# Nanobody Variants Against a Putative Transcriptional Regulator

The target is a putative transcriptional regulator from Bacillales.

Target sequence: MRVVKNNLRVLMAKHKMDIQDVHEKTGLSRTTISKLYHEESQKLGIDTIAKLCDLFECQIQDLLYLEEADEQ

Starting nanobody, numbered sequentially along the chain: EVQLVESGGGLVQPGGSLTLSCAASGSISSFSLLAWYRQAPGKKRELVAGIFKTGLLTYMDSVKGRFTISRDNAKNSVYLQMNSLRAEDTAVYYCAASLISLGSEDYWGQGTLVTVSS

The two are predicted to dock like this:
């Protein structure tokens, strides 16, 4: 089955931002950002997606993608 | 380089209103984020409100419904309308503009003091 993964780590590295920087520029909680950064998110709000895409000036498919999961 | 100058701060009673203005020395239309931050004595600077290049808005929870950020690209200006002010809103307010394409680059104003006191 496929799982949703994200490129937040890559986008942050490209733009030389850390978790505090993303928090300070979006208002998203540090917990929300950290969970997404570490691939620990169970839920992701539509508003969160919009803010991150606007911050990094990217499209949804630049932030989120599907990956094949190991079927163990 | 862009210079930012805040104005409109002052002393106001609880429940009152103020409008903060931020005048930029150049075009603001290319910035990824235009924002107001505040810092109270002994506290960390915090994002109050921001407007992204696309027009998407973000607000800290405690100011939602009371504060409104806006911009006027023709006047190179950013505004913060503050209504229903509370003592906890007392702080130095800073205007900031961010470029984040290939690396974060921030421009900051010197700040304007807002005091909410009876």
């Amino acid at each position: 089955m496929r799982v949703v993964k994200n490129n937040l780590r890559v986008l942050m590295a490209k733009h030389k931002m850390d978790i505090q920087d993303v928090h300070e520029k979006t208002g998203l909680s540090r917990t929300t950002i950290s969970k997404l950064y570490h691939e620990e998110s169970q839920k992701l709000g539509i508003d969160t997606i919009a803010k991150l895409c606007d911050l990094f000036e990217c499209q949804i498919q630049d932030l989120l993608y599907l990956e094949e999961a190991d079927e163990q | 380089e862009v210079q930012l100058v805040e104005s409109g701060g002052g002393l106001v009673q609880p429940g009152g209103s103020l409008t903060l203005s931020c005048a930029a020395s150049g075009s603001i239309s290319s910035f990824s984020l235009l924002a107001w931050y505040r810092q109270a004595p002994g506290k960390k600077r915090e994002l109050v409100a921001g407007i992204f290049k696309t027009g998407l808005l973000t607000y800290m929870d405690s100011v939602k419904g009371r504060f409104t950020i806006s911009r006027d690209n023709a006047k190179n200006s950013v505004y913060l309308q503050m209504n229903s002010l509370r003592a906890e809103d007392t702080a130095v307010y800073y205007c900031a503009a961010s470029l984040i394409s290939l690396g974060s680059e921030d421009y900051w104003g010197q700040g304007t003091l807002v005091t909410v006191s009876s």

All structures and effects on binding described here are computed, not measured.

## 1. Phe52→Gln

Problem: The nanobody's Phe52, in CDR2, rests against target Thr26, Asp54 and Leu55. How does glutamine fare here?

Solution: Predicted binding is far weaker, so the starting design remains the incumbent, the best design so far. The variant has no reliable pose, probably because a flexible amide cannot replace the ring's broad nonpolar face.

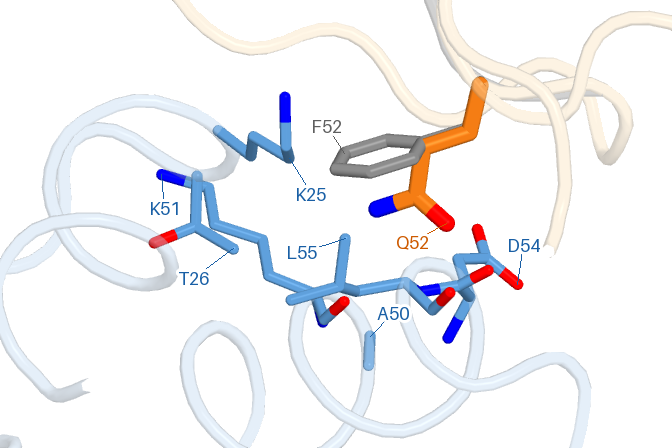
Phe52→Gln is overlaid on the incumbent's pose, with the old side chain gray, the new one orange and target residues, including Thr26, Asp54 and Leu55, blue. In every panel, a dashed line is a polar contact in that particular model; the discussion ignores those that don't recur across predictions.

## 2. Leu57→Asp

Problem: Leu57, also in CDR2, only grazes target Lys51. What happens with aspartate?

Solution: The substitution is predicted to destabilize the complex greatly and is dropped. No dependable pose emerges. So light a contact does not explain the loss; leucine may instead support the nanobody's own structure.

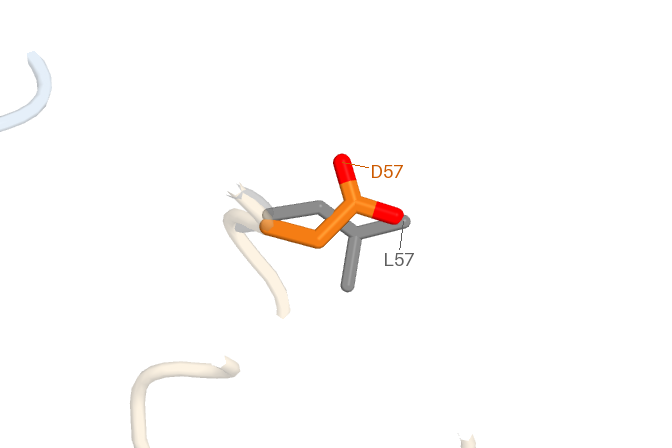
Leu57→Asp is overlaid on the incumbent's pose, with no target residue close enough to draw.

## 3. Ser32→Asn

Problem: Ser32 in CDR1 hydrogen-bonds to target Glu57. What does asparagine do in its place?

Solution: It is predicted to weaken binding, and the incumbent stands. The new contacts are uncertain, but the amide may hold its hydrogen-bond donor too far out to mimic the hydroxyl.

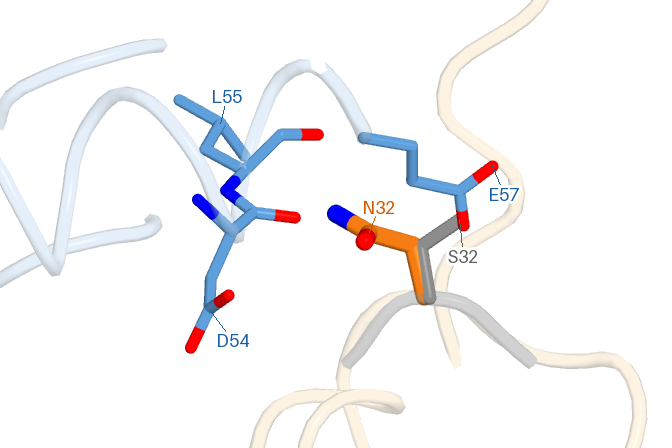
Ser32→Asn is overlaid on the incumbent's pose near target Asp54, Leu55 and Glu57.

## 4. Thr58→Arg

Problem: Thr58 in CDR2 hydrogen-bonds to the backbone of target Thr26 and to target Lys51, which it also leans against. How does arginine compare?

Solution: This is a large predicted loss, so threonine stays. The variant cannot be placed confidently. A long, positive side chain probably disrupts the close hydrogen bonds and repels Lys51.

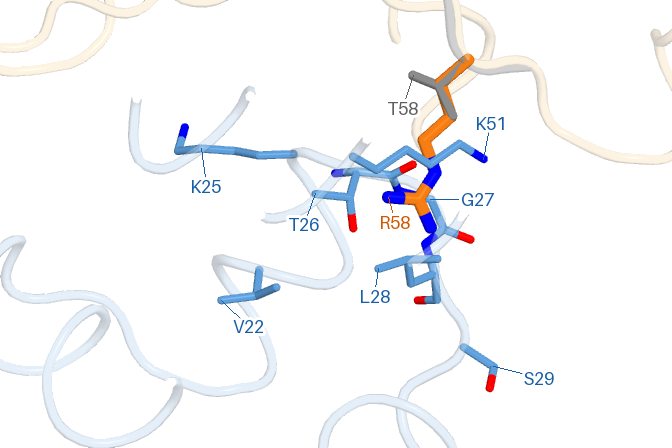
Thr58→Arg is overlaid on the incumbent's pose near target Thr26, Gly27 and Lys51.

## 5. Thr58→Glu

Problem: What if the nanobody's Thr58, which links target Thr26 and Lys51, becomes glutamate?

Solution: Predicted binding is much weaker, and the variant is set aside with its pose unresolved. Glutamate could in principle pair with lysine, but losses with both charges suggest that the short hydroxyl-bearing side chain is what matters.

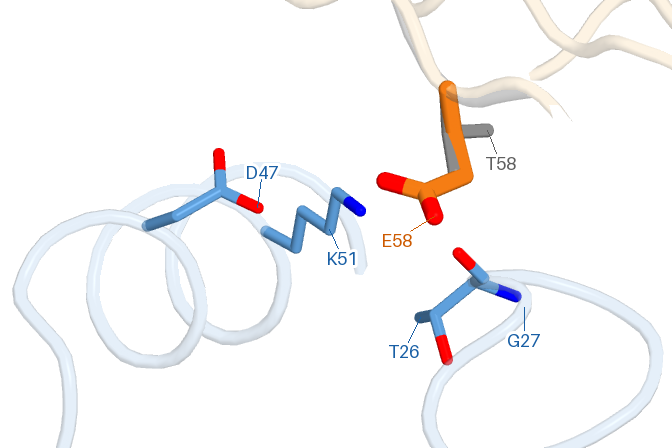
Thr58→Glu is overlaid on the incumbent's pose near target Thr26, Asp47 and Lys51.

## 6. Leu56→Ile

Problem: Leu56 in CDR2 lies against Ala50, Lys51 and Asp54 on a target helix. What follows from swapping in its isomer, isoleucine?

Solution: The swap is predicted to be strongly deleterious and is not kept. No trustworthy pose results. Branching nearer the backbone may spoil the fit against the helix despite similar hydrophobicity.

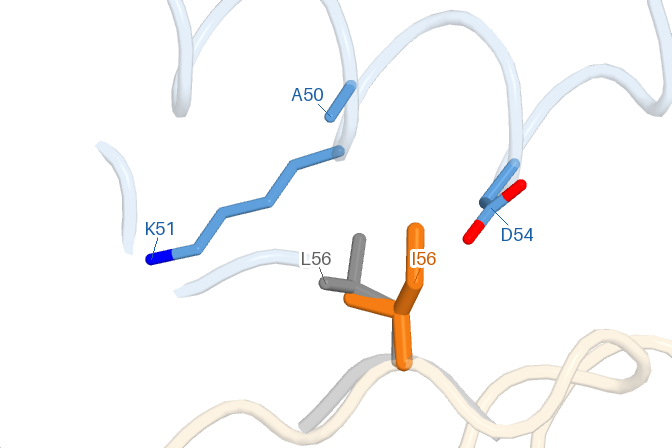
Leu56→Ile is shown with target Ala50, Lys51 and Asp54.

## 7. Asp106→Asn

Problem: Asp106 in CDR3 forms a salt bridge with target Lys25. What is the effect of asparagine?

Solution: It is predicted to weaken binding sharply, leaving the incumbent in place. The pose is uncertain. Because asparagine is similar in shape but neutral, the missing charge is the likely cause.

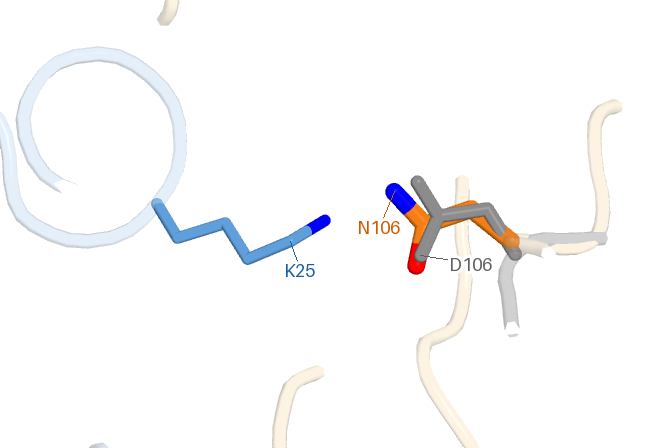
Asp106→Asn is overlaid on the incumbent's pose beside target Lys25.

## 8. Leu33→Ile

Problem: Leu33 in CDR1 sits against target Lys25. How does isoleucine perform there?

Solution: A large predicted loss follows, and leucine is retained. The new contacts cannot be assigned reliably. Leucine's forked tip may meet the lysine's hydrocarbon stem in a way isoleucine cannot.

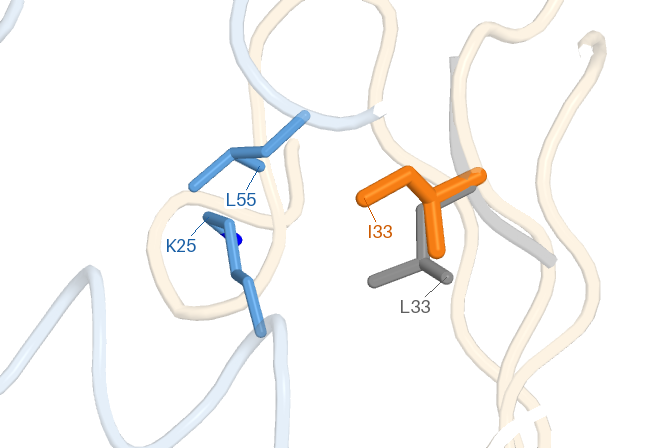
Leu33→Ile is overlaid on the incumbent's pose near target Lys25 and Leu55.

## 9. Phe52→His

Problem: The nanobody's Phe52 covers target Thr26, Asp54 and Leu55. What happens with another aromatic residue, histidine?

Solution: Histidine is predicted to destabilize the complex severely and is discarded. No clear pose is found. Aromaticity alone seems insufficient when the ring is smaller and more polar.

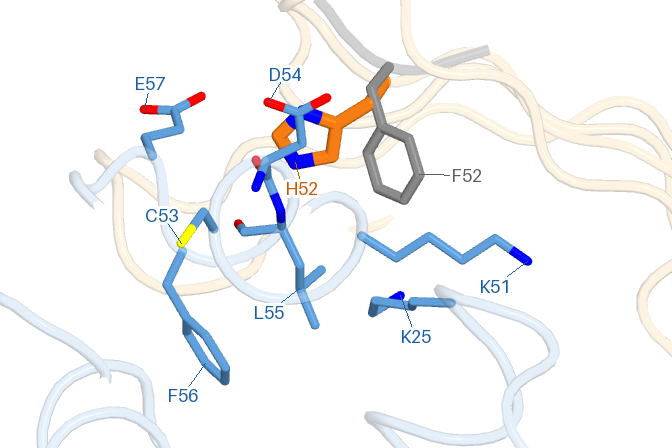
Phe52→His is overlaid on the incumbent's pose near target Lys51, Asp54 and Leu55.

## 10. Phe52→Asp

Problem: What if aspartate replaces the same CDR2 phenylalanine against target Thr26, Asp54 and Leu55?

Solution: Predicted binding is far weaker, so Phe52 stays. The variant lacks a convincing pose. Aspartate gives up nonpolar surface, as glutamine and histidine do, and may also repel target Asp54.

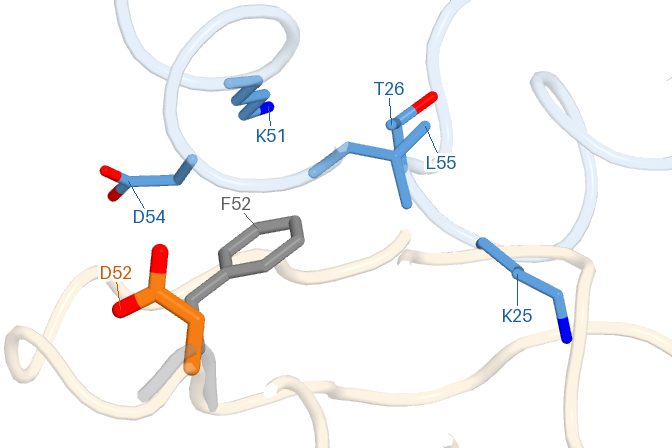
Phe52→Asp is overlaid on the incumbent's pose near target Thr26, Asp54 and Leu55.

## 11. Ser101→His

Problem: Ser101 in CDR3 hydrogen-bonds through its backbone to target His15. Does a histidine side chain change anything?

Solution: It is predicted to be highly deleterious, and the incumbent holds. The pose is unresolved. Backbone bonds depend on loop shape, which a bulky ring may distort.

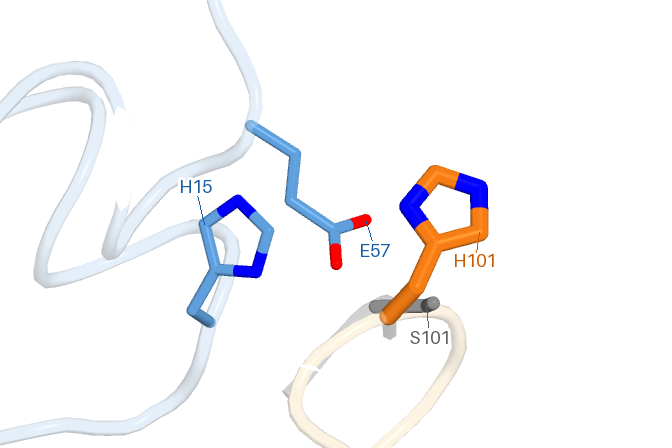
Ser101→His is overlaid on the incumbent's pose near target His15 and Glu57.

## 12. Ser101→Arg

Problem: How does the more flexible arginine fare in place of the nanobody's Ser101, whose backbone bonds to target His15?

Solution: The predicted loss is again large, and serine remains. No reliable placement emerges. Together, the two variants suggest that this position has little room for a large side chain.

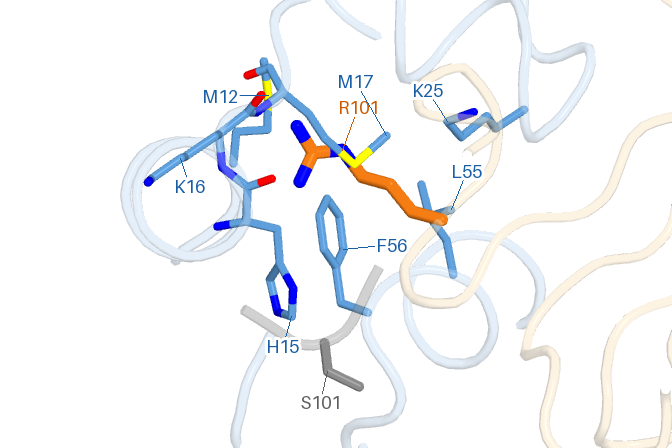
Ser101→Arg is overlaid on the incumbent's pose near target His15, Lys16 and Phe56.

## 13. Asp106→Glu

Problem: The nanobody's Asp106 pairs with target Lys25. What does glutamate, with the same charge and a longer reach, do?

Solution: It is predicted to weaken binding greatly and is dropped. Its contacts are uncertain. Charge alone appears insufficient, perhaps because the extra methylene moves the carboxylate out of position.

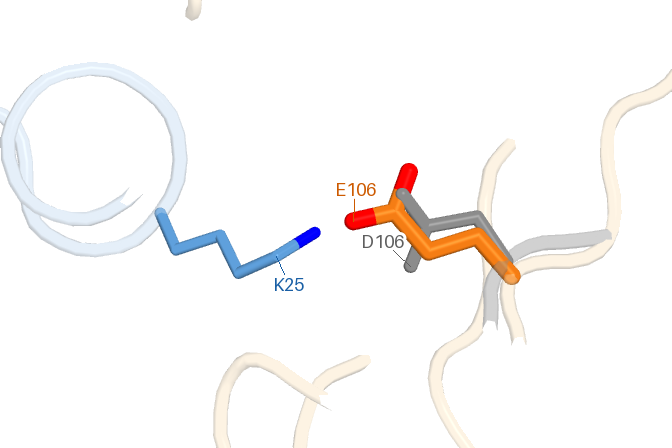
Asp106→Glu is overlaid on the incumbent's pose beside target Lys25.

## 14. Ser32→Thr

Problem: Ser32 in CDR1 makes a hydrogen bond to target Glu57. How does threonine compare?

Solution: Predicted binding is far stronger, and this variant becomes the incumbent. Thr32 keeps the hydrogen bond and also nestles against target Leu55 and Glu57. Unlike asparagine, it retains a hydroxyl at serine's distance from the backbone, and its added methyl group probably improves the packing.

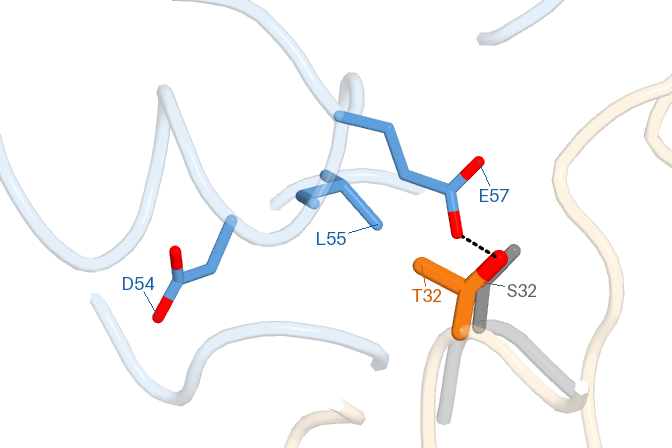
Ser32→Thr is shown with target Asp54, Leu55 and Glu57.

## 15. Asp106→Tyr

Problem: In the new incumbent, Asp106 still forms its salt bridge with target Lys25. What happens with tyrosine?

Solution: The substitution is predicted to destabilize the complex greatly and is not carried forward. Tyr106 lies against Lys25 without a salt bridge. Elsewhere in the nanobody, the Gly103 backbone gains a hydrogen bond to that lysine and Ser104 meets target Asp21, while framework Leu47 loses contact with target Glu24 and Thr26. The added contacts apparently cannot make up for those lost.

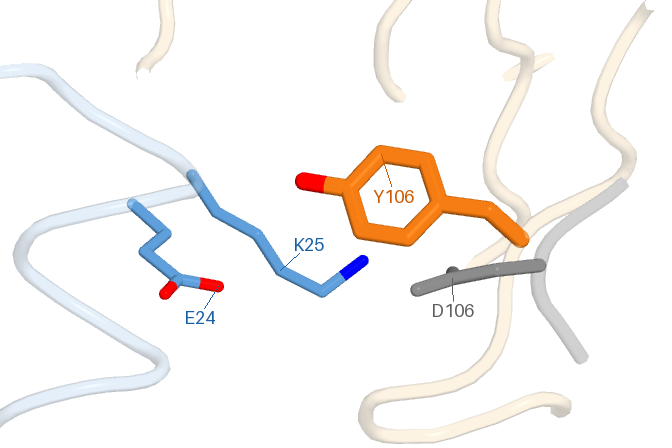
Asp106→Tyr is shown with target Glu24 and Lys25.

## 16. Leu57→Glu

Problem: The nanobody's Leu57 just brushes target Lys51. What is the effect of glutamate?

Solution: Predicted binding is much weaker, so leucine stays. The pose is uncertain, and the contacts again offer no explanation. Either acidic replacement may unsettle the stretch of CDR2 that carries Leu56 and Thr58.

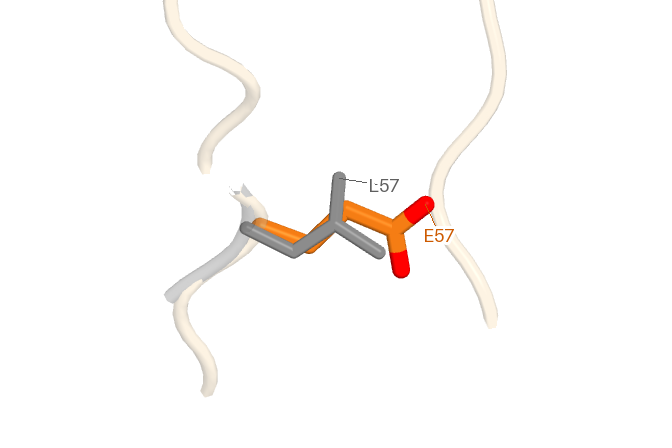
Leu57→Glu is overlaid on the incumbent's pose, with no target residue near enough to show.

## 17. Glu105→Arg

Problem: Glu105 in CDR3 has no consistent contact with the target. What does reversing its charge with arginine do?

Solution: It is predicted to be beneficial, and the variant becomes the incumbent. Arg105 makes no lasting target contact either, and a hydrogen bond from the nanobody's Ser98 to target Lys25 disappears. The contacts therefore do not explain the gain, though loop shape or longer-range electrostatics might.

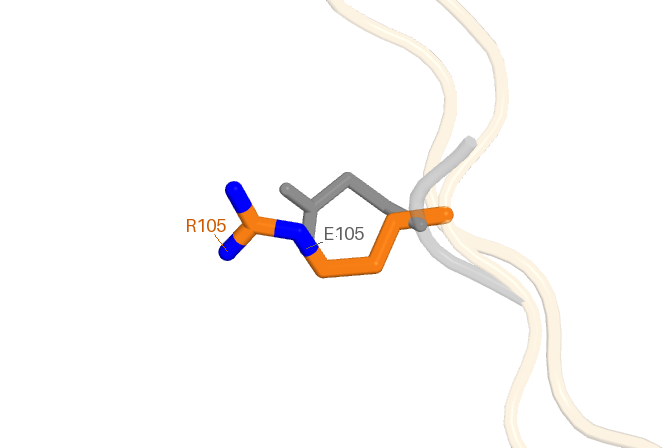
Glu105→Arg is shown with no target residue close enough to draw.

## What this target wants from a binder

The best design overall carries Ser32→Thr and Glu105→Arg. Its interface is confidently modelled, and its predicted binding is far stronger than that of the starting nanobody.

Final sequence: EVQLVESGGGLVQPGGSLTLSCAASGSISSFTLLAWYRQAPGKKRELVAGIFKTGLLTYMDSVKGRFTISRDNAKNSVYLQMNSLRAEDTAVYYCAASLISLGSRDYWGQGTLVTVSS

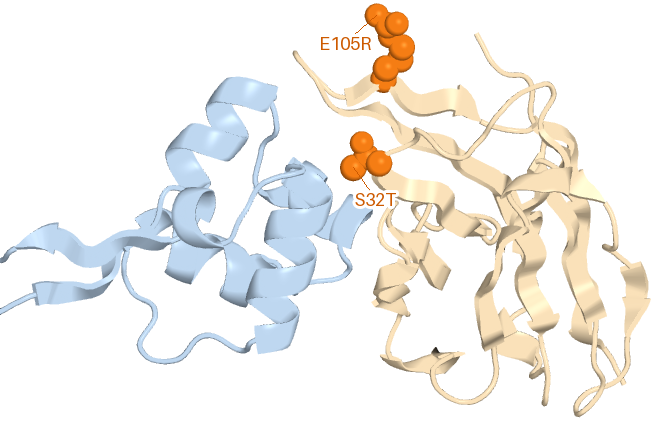
The whole final complex shows the target in pale blue and the nanobody in pale orange, with the Thr32 and Arg105 side chains as orange spheres.

The predictions favor closely fitted nonpolar side chains against the target's helices. The nanobody's Phe52 covers target Thr26, Lys51, Asp54 and Leu55, its Leu56 lies along target Ala50, Lys51 and Asp54, and its Leu33 meets target Lys25.

Around these, they favor short polar residues on the nanobody: Thr32 for target Glu57 and Leu55, Thr58 for target Thr26 and Lys51, Ser101 for the backbone bond to target His15, and Asp106 for target Lys25. The nanobody's Tyr37, Leu47, Lys53, Thr54, Ile100 and Ser104 also make modelled contacts, but no variant tests them. Despite little or no target contact, leucine is preferred to either acid at nanobody position 57, and arginine to glutamate at 105.

In the nanobody, the predictions disfavor smaller polar residues at 52, isoleucine at 33 or 56, asparagine at 32, long charged side chains at 58, bulk at 101, and a change of charge or reach at 106.